# A helical minibinder against a bS18 N-acetyltransferase

Target, [ribosomal protein bS18]-alanine N-acetyltransferase from Bacillota: MNYRLTPMERAHLPQAAELERQCFSDPWTEAQLAGELDNELLSLSAAVGEDGTVLGYAEVRVILDEGTLERIAVAPRYRRQGIAEALLDAYIQYGREHLAFLTLEVRAGNAPAIALYEKLGFREVGRRKNYYRAEHEDALLMTVEFDRHG

Starting binder, 67 residues: SDEEEMRRLYEEMRREYGSDVSFERFVEIFRRVRREIPNELEAFKEAILIYLALFFRRGFRKILEEQ

Predicted complex (target, then binder):
């Protein structure tokens, strides 16, 4: 499906909330997403199809020159089409010029996500034991560092 | 004066991080933050974070437009 990346707008929020319900056991509500959209320190980006369908989105926080991927979701029926990679690539492209690093946390057992992050240059830099308490599962801290001179 | 000190700090920040956002815009951010954060140093730190986030958003939007 043809799509483009765009900053998330209020018109996207109903579909982003539906994505949350499809992707997460503790989904963010539309009201919570509106709050995130209003936060000046957060960047929300969406992958939007030609018909206006929200296929996926990502949220990155930037504090000084440090970026954190806070959330990423792709609708199950649009997975394996490179949408998550495209969203992250845009932030990595920005990071190469302007950030010291981009970091994230991921479930230790999420092999597909870890493989994607490694492909994009992220490396494990730490681990939080039993971070996901319901699953008794660790979180991996993964970071891509940028060769930014300054 | 307070304005002279604020301009000096803005110029130091501009040299450190780069800027296409004016001093007047930075002052607007700082005054807004001061209404909610009475401590001047903490309000200044928060204003810097917001200013840099606006800089990020502008640069990132250009990357998205080139997709």
């Amino acid at each position: 499906m043809n799509y483009r990346l765009t900053p998330m707008e209020r018109a996207h929020l109903p579909q982003a909330a539906e994505l949350e319900r499809q992707c997460f056991s503790d989904p963010w509500t539309e009201a919570q997403l509106a709050g995130e959209l209003d936060n000046e320190l957060l960047s929300l980006s969406a992958a939007v199809g030609e018909d206006g369908t929200v296929l996926g989105y990502a949220e990155v926080r930037v504090i000084l020159d440090e970026g954190t991927l806070e959330r990423i979701a792709v609708a199950p029926r649009y997975r394996r089409q490179g949408i998550a990679e495209a969203l992250l690539d845009a932030y990595i492209q920005y990071g190469r010029e302007h950030l010291a690093f981009l970091t994230l946390e991921v479930r230790a057992g999420n092999a597909p996500a870890i493989a994607l992050y490694e492909k994009l240059g992220f490396r494990e830099v730490g681990r939080r034991k039993n971070y996901y308490r319901a699953e008794h599962e660790d979180a991996l801290l993964m970071t891509v560092e940028f060769d930014r001179h300054g | 004066s307070d304005e002279e000190e604020m301009r000096r700090l803005y110029e130091e920040m501009r040299r450190e991080y780069g800027s296409d956002v004016s001093f007047e815009r930075f002052v607007e951010i700082f005054r807004r933050v001061r209404r909610e954060i009475p401590n001047e140093l903490e309000a200044f730190k928060e204003a810097i974070l917001i200013y840099l986030a606006l800089f990020f958003r502008r640069g990132f939007r250009k990357i998205l437009e080139e997709q």

The site combined a helical face of the target (A90, Y91, Q93, Y94), neighbouring strand residues (L5 to P7, S43, S45, V62) and the loops around E40 and D65. The binder lay across it mainly through its helix 3, while R32 on its helix 2 formed a salt bridge with target E40.

Nothing was tested at the bench; all structures and effects on binding are model predictions. Each round mutated the current lead, initially the starting binder, and was judged against it.

## The C-terminal half of helix 3

Round 1 tried L64F, where the binder's leucine rested on target L5, T6 and P7. The mutation was predicted to weaken binding greatly. No reliable bound arrangement emerged, possibly because a rigid ring was too bulky to lie against this strand.

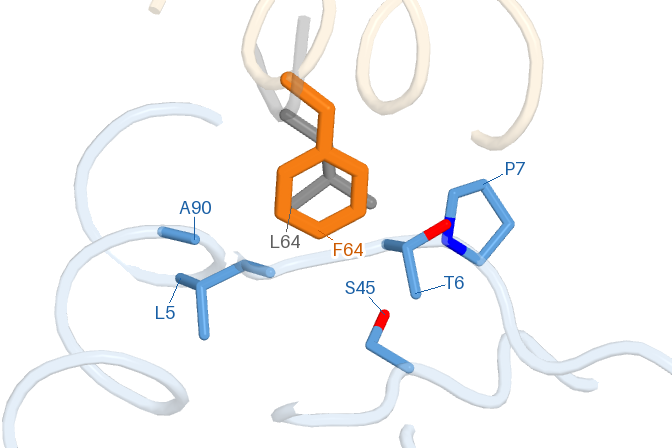
Binder L64F beside target L5, T6 and P7, with the old side chain in gray, the new one in orange and target residues in blue. Only one of the repeated predictions is pictured each time, with dashes for its possible hydrogen bonds; the text follows the consensus of the predictions, so the two can differ.

Round 2 made R57P+I63F. Binder R57 had hydrogen-bonded to the backbone of target E40, and binder I63 had touched target A90, Q93 and Y94. The modelled interface deteriorated, and the binder's placement became uncertain. Proline cannot supply that hydrogen bond and tends to break helices, making it a plausible cause, though neither mutation was tested alone.

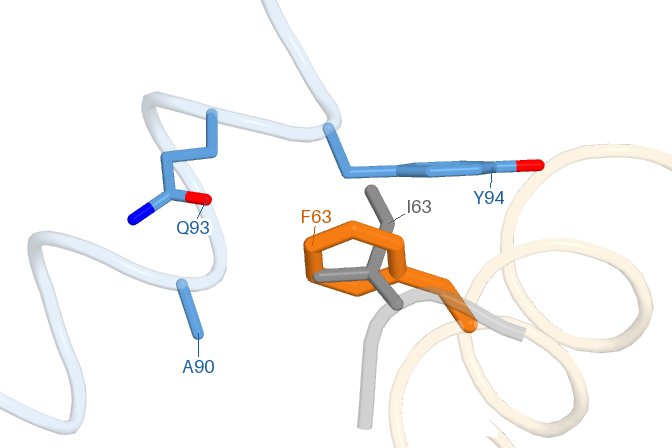
Binder I63F against target A90, Q93 and Y94.

## Helix 1 and the target's D65 loop

Round 3 introduced E16R+Y17L in binder helix 1, where neither residue had a lasting contact with the target. The pair was predicted to strengthen binding and became the current lead. R16 formed a salt bridge with target D65, while L17 remained unengaged. Reversing the charge beside an acidic loop probably helped, although an effect of L17 within the binder could not be excluded.

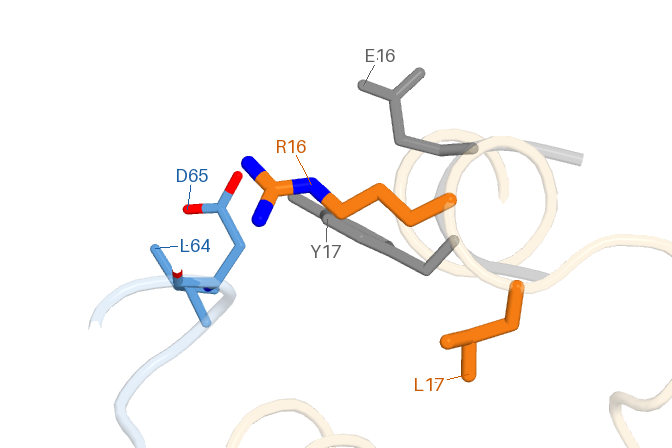
Binder E16R+Y17L with target L64 and D65.

## Helix 3 against the target's helix and strands

Round 4 applied F60Y to a binder ring that sat against target S45, A90, Y91 and Y94. The modelled interface deteriorated. The tyrosine hydrogen-bonded to S45 but lost Y94, and binder R16 came close to the like-charged target R148. The new bond may not have repaid the cost of fitting a hydroxyl into a largely nonpolar space.

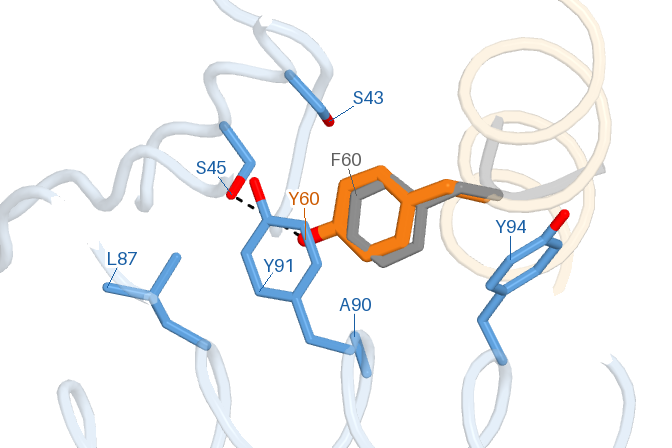
Binder F60Y among target S45, A90, Y91 and Y94.

Round 5 combined E46R+F60Y+I63R. In the current lead, E46 had no stable partner, F60 lay against the target's helix and S45, and I63 touched target Q93 and Y94. Predicted binding fell sharply, and the complex could not be modelled with confidence. A charge at position 63 may have compounded the tyrosine's cost, but the contributions were not separated.

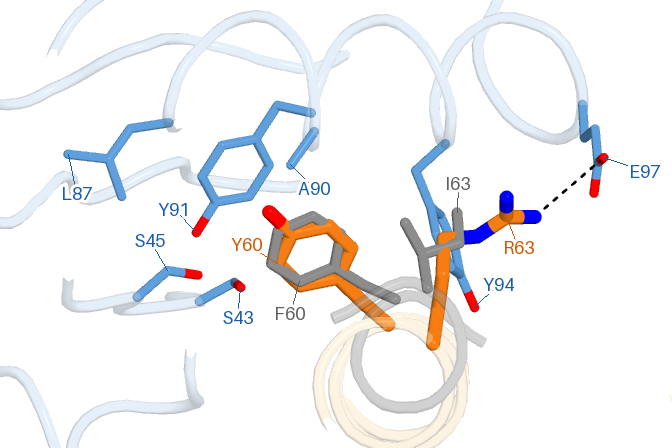
Binder F60Y and I63R near target S45, Y91, Y94 and E97.

In round 6, F56M replaced the binder ring lodged among target S43, V62, Y91 and Y94. The modelled interface deteriorated severely. Methionine kept S43, V62 and Y94 and added a backbone hydrogen bond with Y94, but no longer reached Y91. A thin, flexible chain probably filled this pocket less well than a broad aromatic ring.

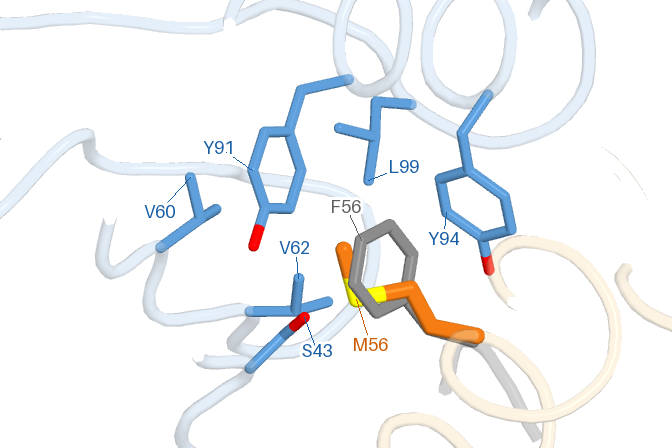
Binder F56M among target S43, V62, Y91 and Y94.

Round 7 tested L54H+Q67W. Binder L54 had only grazed target E40, and Q67, at the tail beyond helix 3, had leaned on target L5. Predicted binding was essentially unchanged, and neither mutation was kept. H54 hydrogen-bonded to E40, while W67 spread over target L5, A86, D89 and A90. The contacts did not explain why these additions brought no gain.

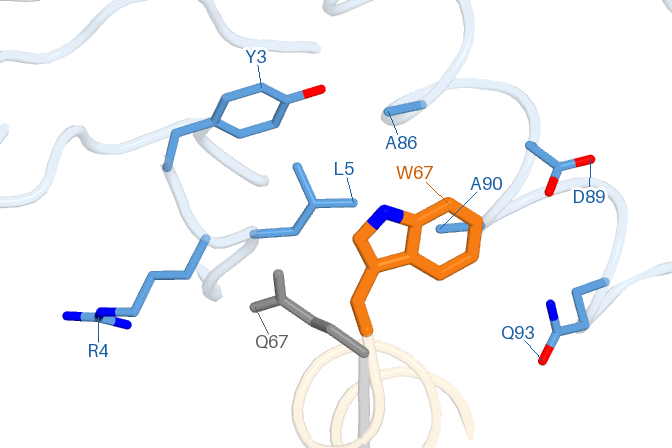
Binder Q67W beside target L5, A86, D89 and A90.

Round 8 made F56I, again removing the binder's ring from target S43, V62, Y91 and Y94. This was predicted to weaken binding greatly, and no dependable contacts could be assigned. Isoleucine is hydrophobic but shorter and branched near the backbone, which suggested that shape mattered here as well as nonpolar character.

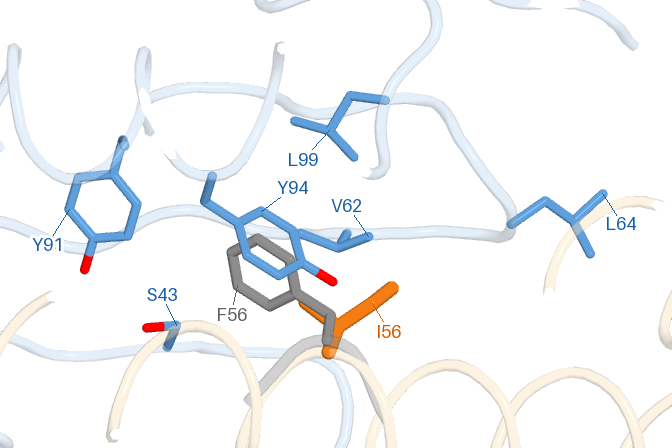
Binder F56I with target S43, V62, Y91 and Y94.

Round 9 placed F56V in the same pocket. The modelled interface deteriorated. Valine touched only target V62 and Y94, binder L52 lost target L64, and binder R57 moved its hydrogen bond from the backbone of target E40 to that of L37. Loss of the ring was again the likely cause, though it was unclear why valine cost less than methionine or isoleucine.

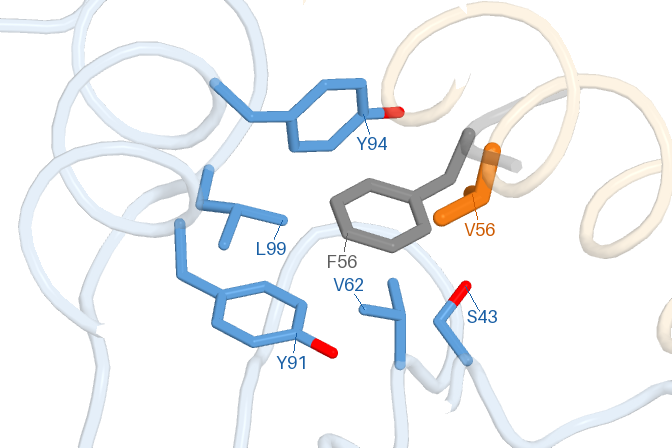
Binder F56V with target V62, Y91, Y94 and L99.

Round 10 repeated L64F, now with R16 and L17 present and the binder's leucine still on target L5, T6 and P7. Binding was predicted to weaken drastically. The model again found no trustworthy placement, consistent with a local misfit that the helix 1 mutations could not offset.

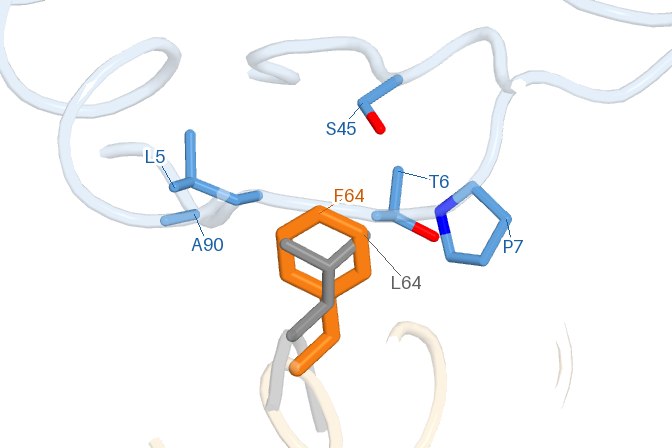
Binder L64F near target L5, T6, P7 and S45.

Round 11 brought together A53M+F60V+Q67D. Binder A53 had touched target L41, F60 had met target S45, A90, Y91 and Y94, and Q67 had rested on target L5. The modelled interface deteriorated badly, leaving the binding mode unresolved. Methionine may have crowded a close approach that suited alanine, but no single mutation could be blamed.

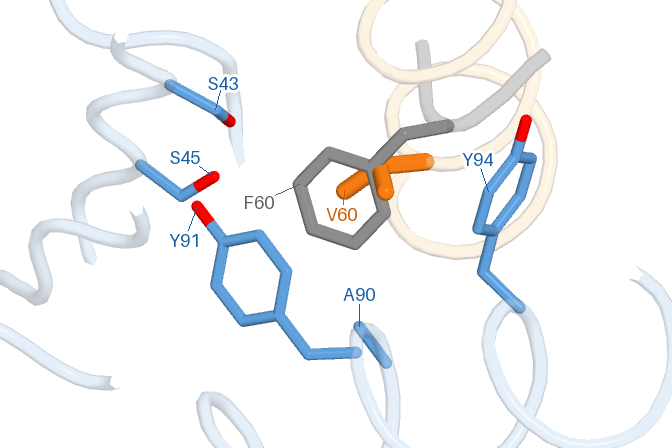
Binder F60V, from the triple mutant, near target S45, A90, Y91 and Y94.

Round 12 took F60V alone, removing the ring that met target S45, A90, Y91 and Y94. It was predicted to strengthen binding greatly and joined the current lead. Valine touched only Y91 and Y94, but binder F56 now reached the target's own V60, and binder R57 gained target L42 and S43. The smaller side chain may have let its neighbours settle closer. This also pointed to A53M, Q67D or both as the trouble in round 11.

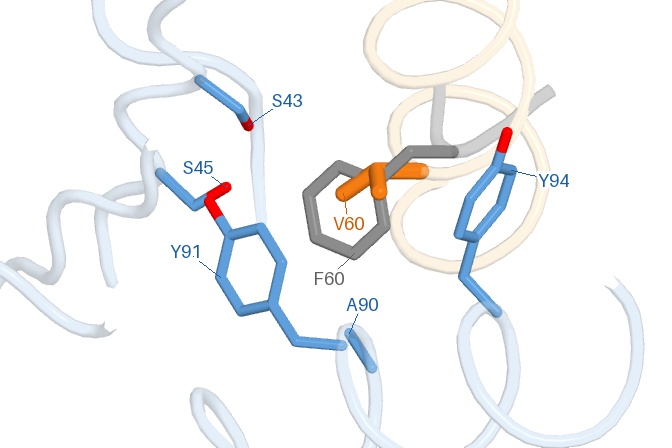
Binder F60V facing target S43, S45, Y91 and Y94.

## The target's E40 loop and surrounding contacts

Round 13 tried A53H+I63S, changing the binder's alanine against target L41 and its isoleucine against target A90, Q93 and Y94. The model predicted much weaker binding and gave no credible docked structure. Histidine, like methionine, may have been too large at position 53, while serine offered little nonpolar surface to the target helix. Either could have been responsible.

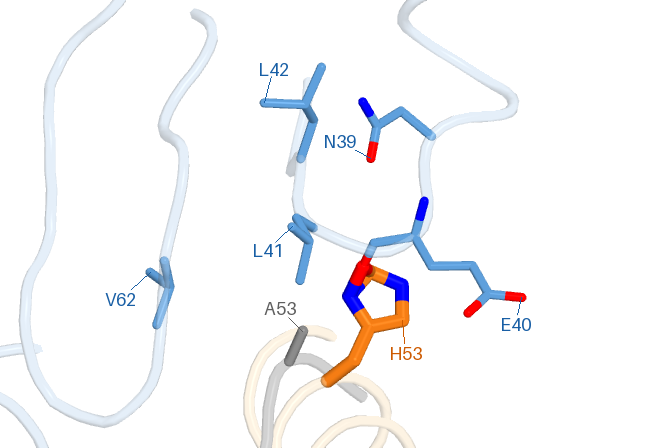
Binder A53H beside target N39, E40, L41 and L42.

Round 14 made R16K+R57M. Binder R16 had lain against target D65 and formed a salt bridge with it, and R57 had run along target E40, L42 and S43. The modelled interface deteriorated. K16 kept the salt bridge but sat near the positive target R148, while M57 touched target L41, L42 and S43 and lost E40. Repulsion at one site and lost positive charge at the other were both plausible costs.

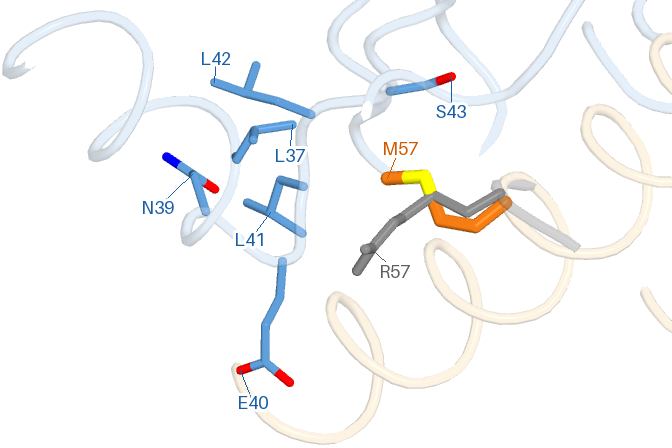
Binder R57M along target E40, L41, L42 and S43.

Round 15 combined L52A+V60F+I63F. Binder L52 had touched target L64, binder V60 had met target Y91 and Y94, and binder I63 had covered target A90, Q93 and Y94. The modelled interface improved, and this variant became the current lead.

A52 and F63 kept their predecessors' partners, and F60 added target A90. Binder R16 gained a salt bridge with target E66 and a backbone hydrogen bond with target R148, and binder L54 settled against target E40. Meanwhile, binder L49, F56 and R57 lost target L64, V60 and L42, respectively. Less bulk at 52 and more at 60 and 63 may have reseated the binder, but the credit belonged to the set.

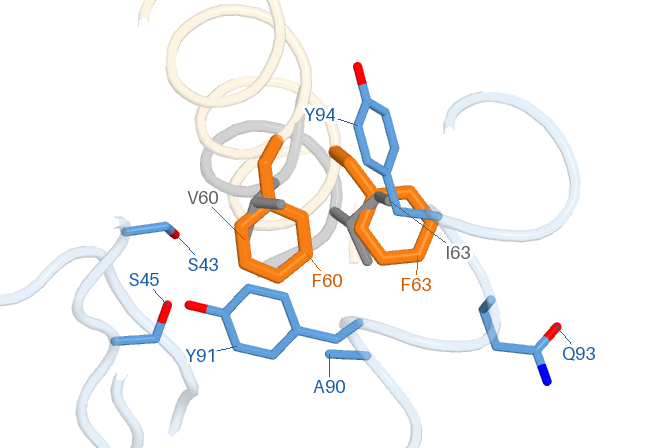
Binder V60F and I63F against target A90, Y91, Q93 and Y94.

Round 16 tested I50V+R57P+R61L. Binder I50 had touched target E40, R57 had bonded to the E40 backbone and met target S43, and R61 had rested on target P7 while pairing with target E9. Binding was predicted to weaken greatly, with no convincing complex. Losing both arginines' polar contacts and putting proline inside helix 3 were likely causes, though neither was isolated.

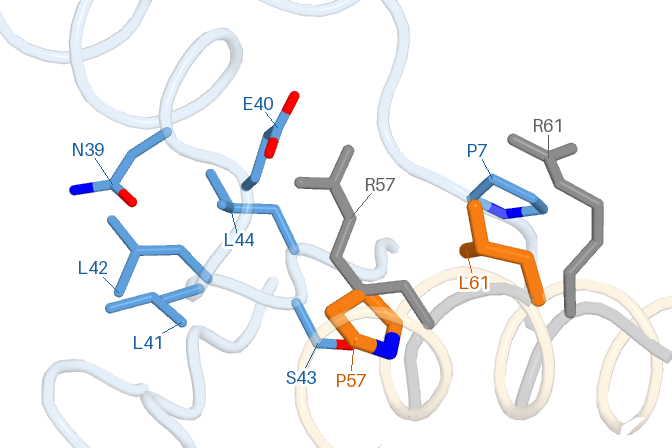
Binder R57P and R61L near target P7, E40 and S43.

## The interface as a whole

The best design came from round 15 and was predicted to bind far more strongly than the start. It carried E16R+Y17L+L52A+I63F, with position 60 back at phenylalanine.

Final binder: SDEEEMRRLYEEMRRRLGSDVSFERFVEIFRRVRREIPNELEAFKEAILIYAALFFRRGFRKFLEEQ

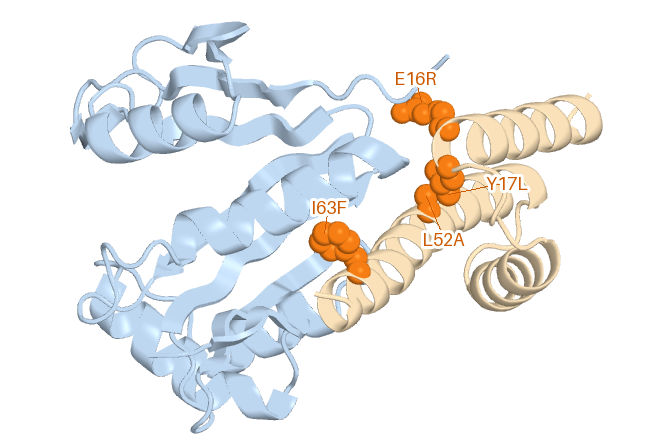
The whole final complex, with the target in pale blue, the binder in pale orange and side chains that differ from the start as orange spheres.

The predictions favored a hydrophobic face on binder helix 3, anchored by phenylalanine at 56 against target V62, Y91, Y94 and L99, and by leucine at 64 against target L5 to P7. Binder positions 60 and 63 suited nonpolar side chains facing the target helix. At 60 the preferred size may depend on its neighbours: valine beat phenylalanine as a single change, yet the best design held phenylalanine alongside A52 and F63. Alanine remained at binder 53, against target L41.

Around this core, the predictions favored binder arginines facing the target's acidic loops: R16 with D65 and E66, R32 with E40, R57 with the E40 backbone, and R61 with E9. They disfavored nonaromatic replacements at binder 56, phenylalanine at 64 and tyrosine at 60. On the weaker evidence of combined mutations, they also argued against bulk at 53, proline at 57 and polar or charged side chains at 63.